Mutating a minibinder against a DUF551 domain-containing protein

The target is a DUF551 domain-containing protein from a marine sediment metagenome.

Target sequence: MEGLITGRVVHYVMSAADVSEIRRNRDRGRPDPESPGFTGNEVKEGDHVPAMVVCVFDTPGDLQAPGMVNLTCFLDGHDTHWATSRKYGLEGEPLTWHWIERDDG

Starting binder sequence: SDEEDREAARAQFAEQVDSILKDAPEGLSEEELVEGVMKYAGSPAFRHQPRVLSEDEIREVARERVRRALAKRAQ

Predicted structure:
């Protein structure tokens, strides 16, 4: 896929499982069980977040998944989310990434 | 807990498989699709993750999702 290199920033669409994993990791990362433990703002399924391509893969086996990558997602908070083996999705569906549309303004 | 982690890993993998299968070519048999998913699960893209699921568990999920996808295509 042209232009797909490590270090490129794209948008990623959060799935329900991504949200659950982020919540679990935030709960485990709390240093004090009595503290409410604020790590960041809530993430919801379908949220579009900025993510950096950290690994690019060839097409796996006989299945033709376009633009397979690992992403580091930058959350609105103190943490990141490692989203592995995510494909390109033009429709912006959860579990896919897409190119950031440039702003003319 | 370890049990919660395994349940989460199964759910995450199932979502990834469903996503991959949406783009899979038509005309592939159940066994061809399962084999393709197993190659995906063993590929560098997936092998970089810490694994909580055994190969048997991965294959079980893969076959389940393939069968569901094929049933949907037959509708």
């Amino acid at each position: 896929m042209e232009g797909l290199i490590t270090g490129r920033v794209v948008h990623y669409v959060m799935s329900a499982a991504d949200v659950s994993e982020i919540r679990r990791n935030r709960d485990r990362g709390r240093p004090d069980p009595e503290s409410p433990g604020f790590t960041g703002n809530e993430v919801k399924e379908g949220d579009h977040v900025p993510a950096m391509v950290v690994c690019v893969f060839d097409t796996p086996g006989d299945l033709q998944a376009p633009g397979m990558v690992n992403l580091t997602c930058f959350l609105d908070g103190h943490d990141t989310h490692w989203a592995t083996s995510r494909k390109y999705g033009l429709e912006g569906e959860p579990l896919t990434w897409h190119w950031i549309e440039r702003d003319d303004g | 807990s370890d049990e919660e982690d395994r349940e989460a890993a199964r759910a995450q993998f199932a979502e990834q498989v469903d996503s991959i299968l949406k783009d899979a070519p038509e005309g592939l048999s159940e066994e061809e699709l399962v084999e393709g998913v197993m190659k995906y699960a063993g590929s560098p893209a997936f092998r970089h993750q810490p694994r909580v699921l055994s190969e048997d568990e991965i294959r079980e999920v893969a076959r389940e999702r393939v069968r569901r996808a094929l049933a949907k295509r037959a509708q």

Every structure and binding outcome here is computed, and none has been measured.

1. Problem: True or false: relative to the starting binder, our first baseline, Q12E is predicted to favor binding. Solution: False; predicted binding is essentially unaffected. In the binder's first helix, E12 keeps glutamine's contact with target A17 and adds a salt bridge to target R86. It also sits near the target's acidic D18 and E21, so attraction and repulsion may cancel. The baseline stays.

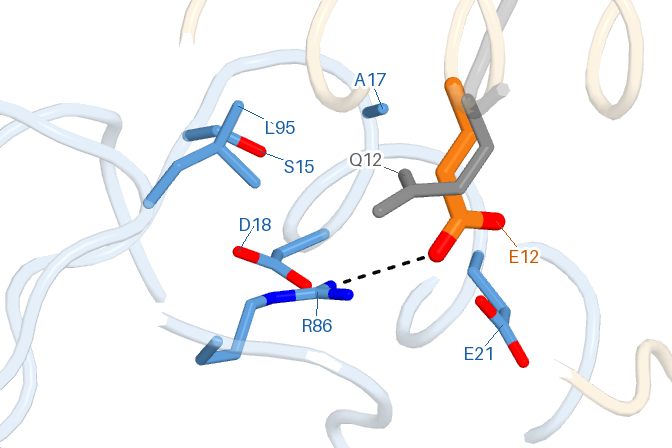
Q12E near target A17, D18, E21 and R86, with the old side chain gray, the new one orange and target residues blue. In every panel, a dashed line is a polar contact in that particular model; the description keeps to bonds found in a majority of the models.

2. Problem: For the Q12E+Q16I variant, which way does predicted binding move? Solution: Upward: it improves. E12 behaves as before. One helical turn along, Q16 hydrogen-bonds to the backbone of target T84 and touches L95, whereas I16 rests against target S85. Since Q12E alone changes little, the gain probably comes from isoleucine, at least alongside E12; a nonpolar side chain may be easier to bury here. Both mutations enter the baseline.

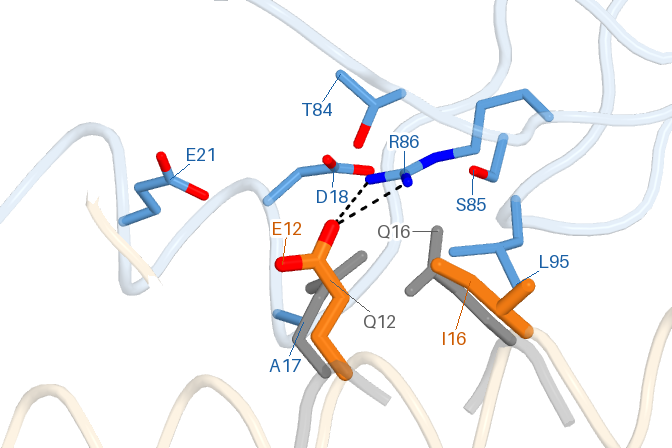
Q12E+Q16I among target A17, D18, E21, T84, S85, R86 and L95.

3. Problem: Choose a label for the predicted effect of F46L: beneficial, detrimental or neutral. Solution: Neutral. In the binder's interface loop, F46 touches target F57 and S85, while leucine reaches only F57. A smaller hydrophobic side chain apparently suffices, and the baseline keeps F46.

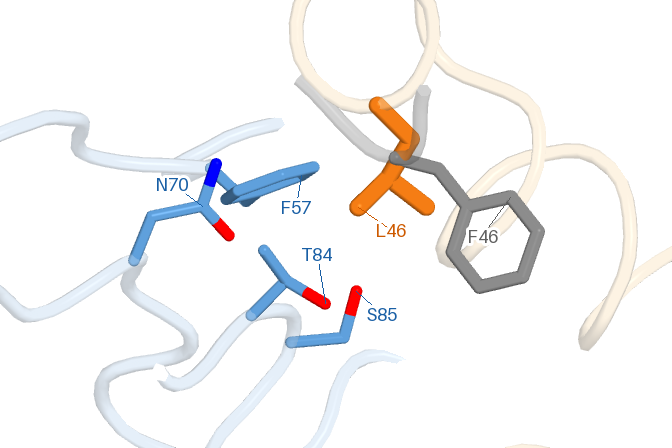
F46L beside target F57, N70, T84 and S85.

4. Problem: If I20F goes into the binder, is the modelled complex more or less stable? Solution: Much less stable. I20, in the first helix, nestles against target L63, A65 and M68. With phenylalanine the binder cannot be placed reliably, so its new contacts are unknown. The ring may be too bulky for this hydrophobic patch. I20 stays.

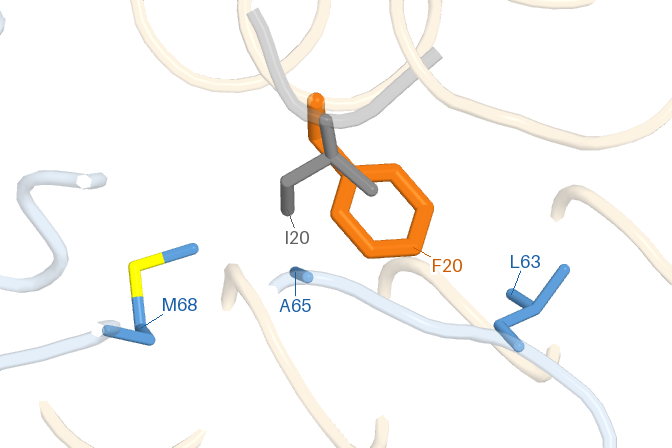
I20F with target L63, A65 and M68.

5. Problem: Suppose A24Y is introduced. What is expected to happen to binding? Solution: It is predicted to weaken sharply. A24, in the loop after the binder's first helix, only grazes target L63. Tyrosine lies against target D62 and L63, but the salt bridge from binder K22 to target E93 disappears. Accommodating the ring may shift the binder unfavorably, so added contact need not help. A24 stays.

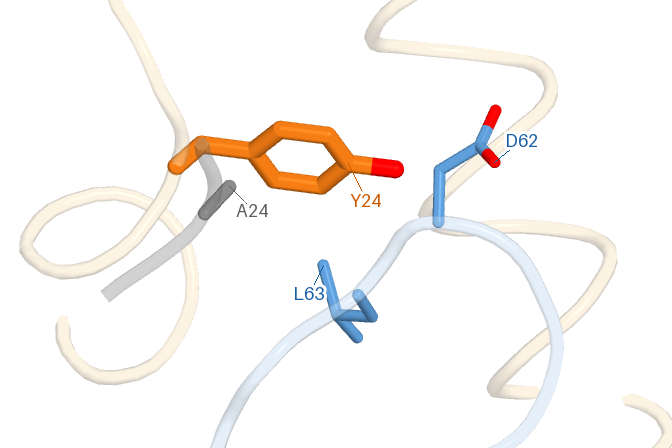
A24Y beside target D62 and L63.

6. Problem: Is the S43A variant predicted to bind less well than the baseline? Solution: No, about as well. Binder loop residue S43 touches target F57, while alanine makes no lasting contact. Nearby binder residues A45 and F46 lose contacts and Y40 gains some, which may even out. The baseline is unchanged.

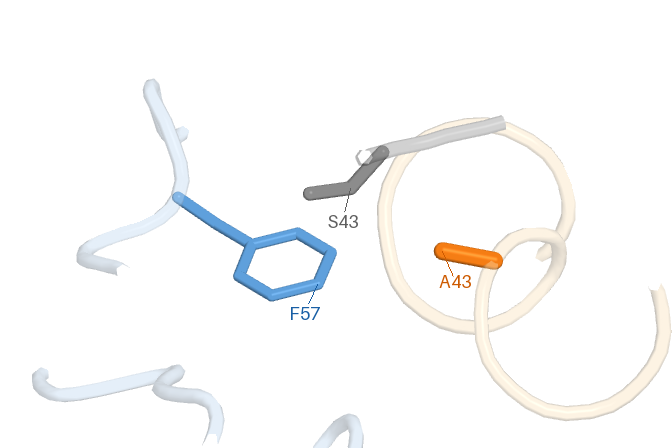
S43A near target F57, with the old binder laid onto the new pose.

7. Problem: True or false: relative to the baseline, K39L is predicted to favor binding. Solution: False; it is predicted to disfavor binding strongly. K39, in the binder's second helix, has no persistent target contact in this baseline, and the leucine variant yields no trustworthy placement. Contacts do not explain the loss, though an exposed site may suit a charged side chain better than a greasy one. K39 stays.

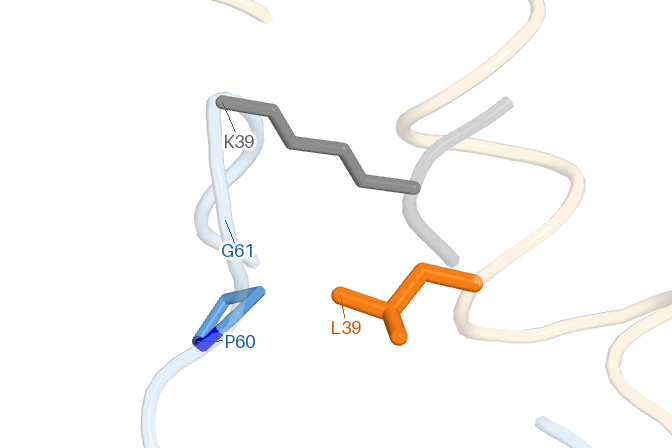
K39L near target P60 and G61.

8. Problem: For the E12D variant, indicate the direction of any predicted change in binding. Solution: Downward: it deteriorates. Aspartate still touches target A17 and remains near E21, but loses the salt bridge to target R86. Binder I16 also leaves target S85. The shorter acid plausibly suffers repulsion without the compensating attraction, a cost that neutral glutamine avoids. E12 stays.

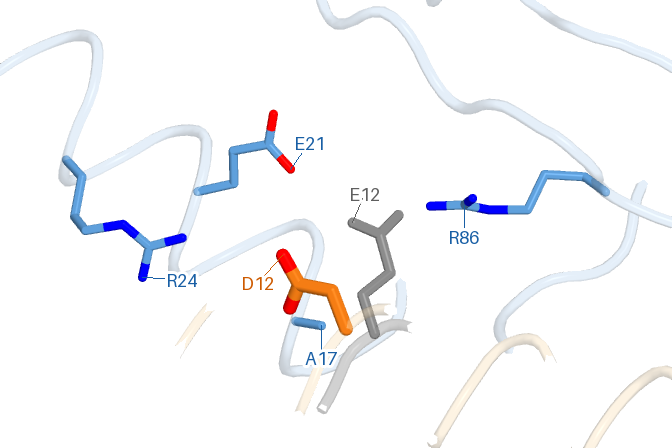
E12D with target A17, E21, R24 and R86.

9. Problem: Is Y40L predicted to be beneficial, detrimental or neutral? Solution: Beneficial. From the binder's second helix, Y40 touches target T59, L63 and M68 and hydrogen-bonds to the backbone of A65. Leucine instead leans on target P60. The contacts alone do not explain the gain, but a smaller nonpolar side chain may fit this target loop more comfortably. Y40L joins the baseline.

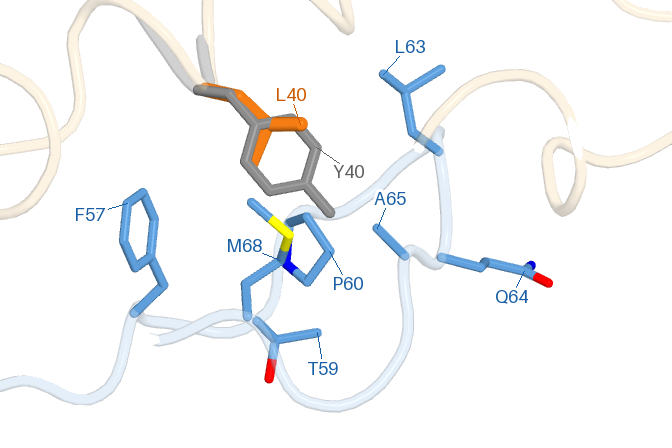
Y40L near target T59, P60, L63, A65 and M68.

10. Problem: With I16R+A45I in the binder, is the predicted complex more or less stable? Solution: Far less stable. Binder R16 trades isoleucine's contact with target S85 for a hydrogen bond to T84, but presses against the like-charged R86. In the binder's loop, A45 touches target F57 and hydrogen-bonds through its backbone to N70; isoleucine loses both. Repulsion, crowding or both could be responsible, since neither mutation is tested alone. Neither is kept.

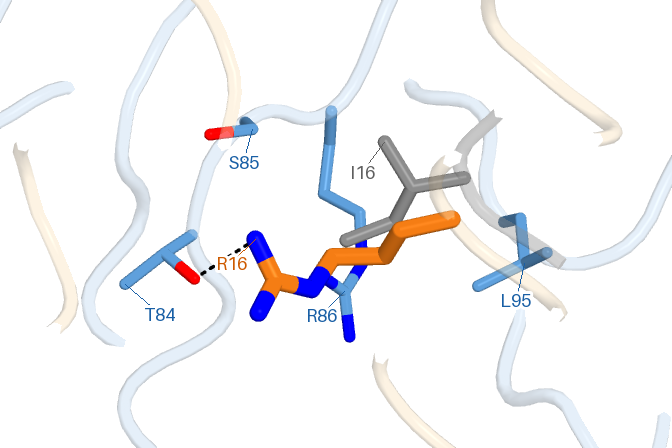
I16R beside target T84, S85, R86 and L95.

11. Problem: Suppose the binder carries D23G. What happens to its predicted binding? Solution: It weakens. At the end of the first helix, D23 touches target P66 and forms a salt bridge with K87. Glycine merely brushes target L63, Q64 and K87. Losing the charge pair is a likely cause, and glycine may also loosen the helix. D23 stays.

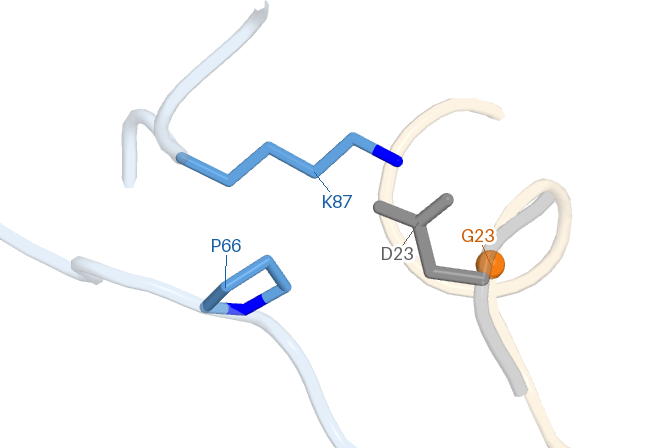
D23G beside target P66 and K87.

12. Problem: Is the D5R variant expected to bind less well than the baseline? Solution: Yes, less well. Near the start of the binder's first helix, D5 forms a salt bridge with target R28. Arginine makes no stable contact, and contacts gained elsewhere do not make up the loss. The target's R24 and R28 appear to prefer an acidic partner. D5 stays.

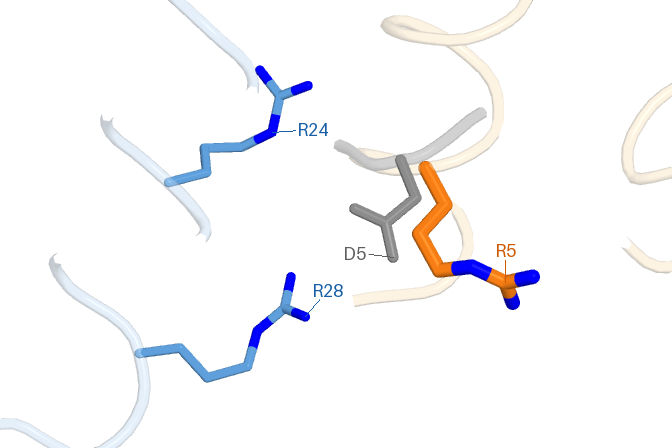
D5R near target R24 and R28.

13. Problem: True or false: P50R is predicted to favor binding over the baseline. Solution: True. Neither proline nor arginine at this site in the binder's third helix holds a target contact, so the effect seems indirect. Binder K39 and S43 now meet target P60, I16 moves from target S85 to L95, and I20 loses target M68. Removing proline may relax the helix and reseat the binder. P50R joins the baseline.

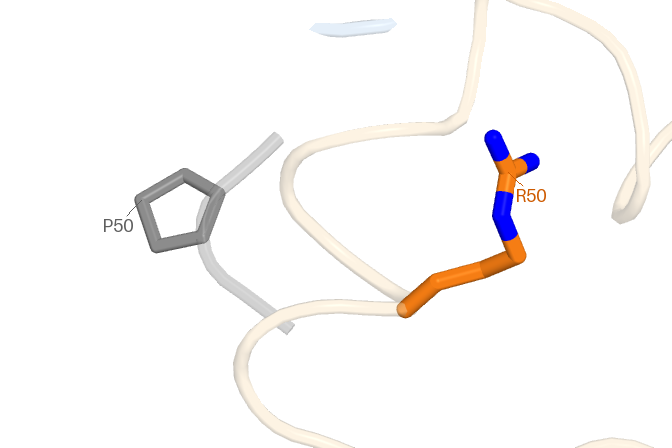
P50R, with the old binder laid onto the new pose and no target residue close enough to draw.

14. Problem: In which direction, if any, does D2E move predicted binding? Solution: In neither direction. At the binder's N-terminus, neither acid engages the target, and the charge is preserved. Binder K39 slips off target P60 without apparent cost. The baseline keeps D2.

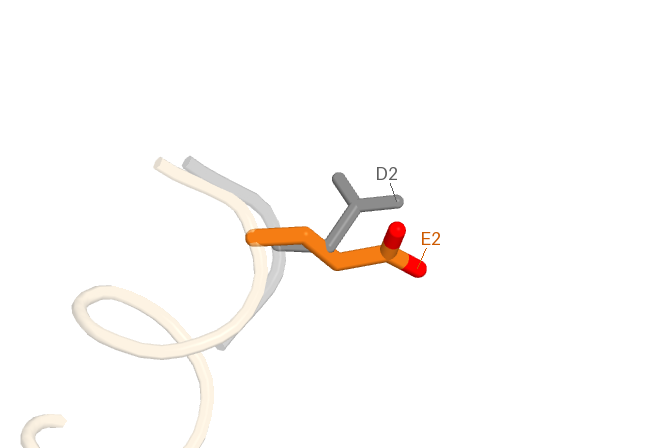
D2E, with no target residue close enough to draw.

15. Problem: Label the predicted effect of I20D as beneficial, detrimental or neutral. Solution: Strongly detrimental. The binder gives up isoleucine's contact with target L63 for a salt bridge to target K87, and binder S19 gains hydrogen bonds to that lysine. These polar gains apparently cannot replace hydrophobic contact. Together with I20F, this suggests the site needs a nonpolar side chain of moderate size. I20 stays.

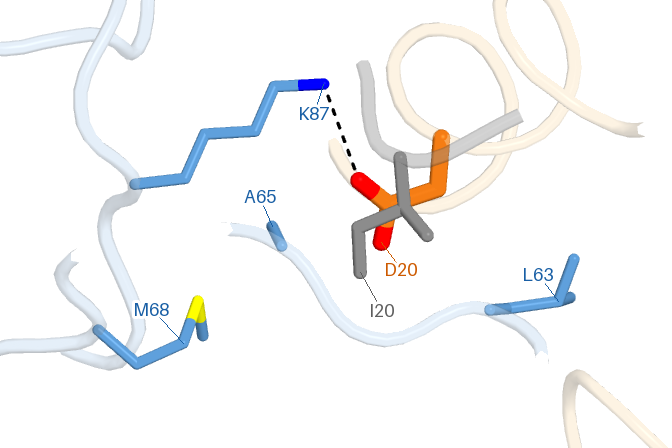
I20D with target L63, A65, M68 and K87.

16. Problem: Does D5Q+E15Y make the modelled complex more or less stable? Solution: Less stable. Binder Q5 loses aspartate's salt bridges to target R24 and R28. Further along the same helix, Y15 still touches target A17 and L95 but lacks glutamate's hydrogen bonds to target S15 and the A17 backbone. Either loss could matter, and this variant cannot separate them. Neither mutation is kept.

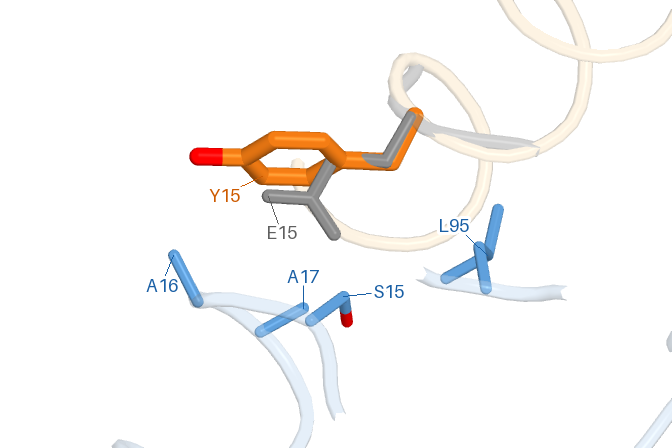
E15Y beside target S15, A16, A17 and L95.

17. Problem: Suppose E57D is introduced. How is binding expected to respond? Solution: Probably with little change at all. The position lies in the binder's fourth helix, where neither acid contacts the target, so shortening it presumably leaves the interface intact. E57 stays.

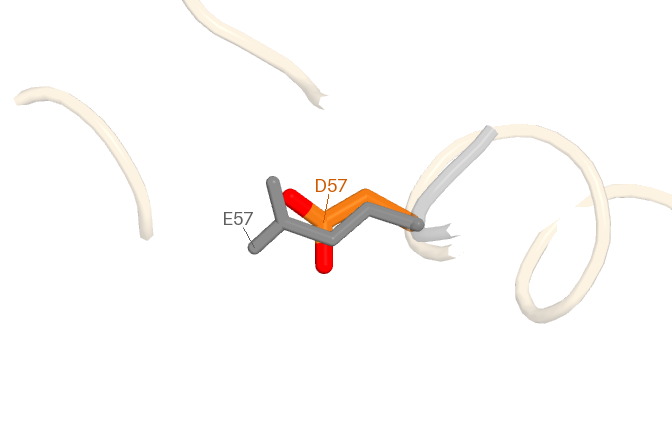
E57D, with no target residue close enough to draw.

18. Problem: Does the G42A variant have weaker predicted binding than the baseline? Solution: No, about the same. At the end of the binder's second helix, neither glycine nor alanine engages the target. The added methyl group seems tolerated but offers no evident gain. G42 stays.

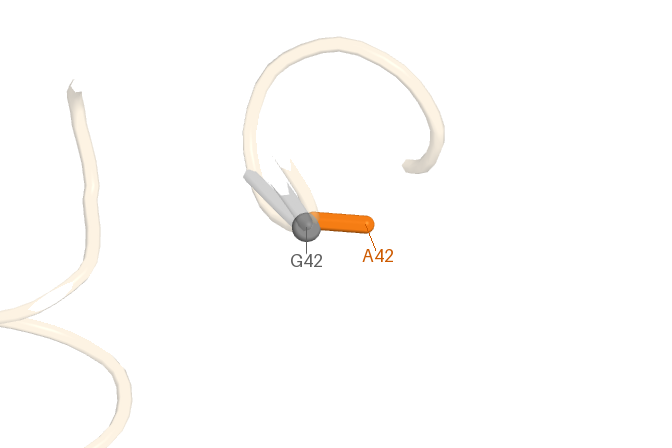
G42A, with no target residue close enough to draw.

The best design carries Q12E+Q16I+Y40L+P50R. It is predicted to bind far better than the starting binder, with a confidently modelled interface.

Final binder sequence: SDEEDREAARAEFAEIVDSILKDAPEGLSEEELVEGVMKLAGSPAFRHQRRVLSEDEIREVARERVRRALAKRAQ

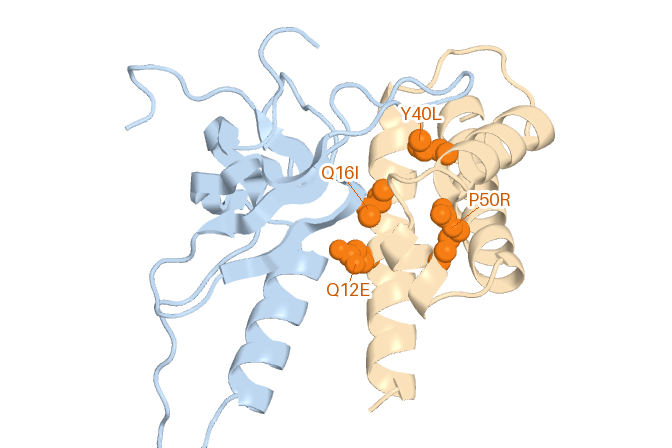
The final complex, with the target pale blue, the binder pale orange and side chains that differ from the start as orange spheres.

The predictions favor a binder with a compact hydrophobic center: I20 against target L63, I16 against target L95, and leucine rather than tyrosine at binder position 40, beside target T59 and P60. Binder P44, A45, F46 and H48 extend the interface across target F57, M68, W82, T84 and S85, with leucine tolerated at position 46.

Around this center, they favor acids facing the target's basic residues: binder D5 for R24 and R28, and D23 for K87. At binder position 12, glutamate reaches target R86 and fares better than aspartate, though alone it is no better than glutamine. Binder E15 supplies hydrogen bonds to target S15 and A17, although its contribution is not isolated. Lysine is favored over leucine at binder position 39, and arginine over proline at 50.

The predictions argue against an aromatic ring at binder position 20 or 24, an acid at 20, a positive charge at 5, glycine at 23, and the I16R+A45I pair. Conservative swaps away from the interface are expected to do little.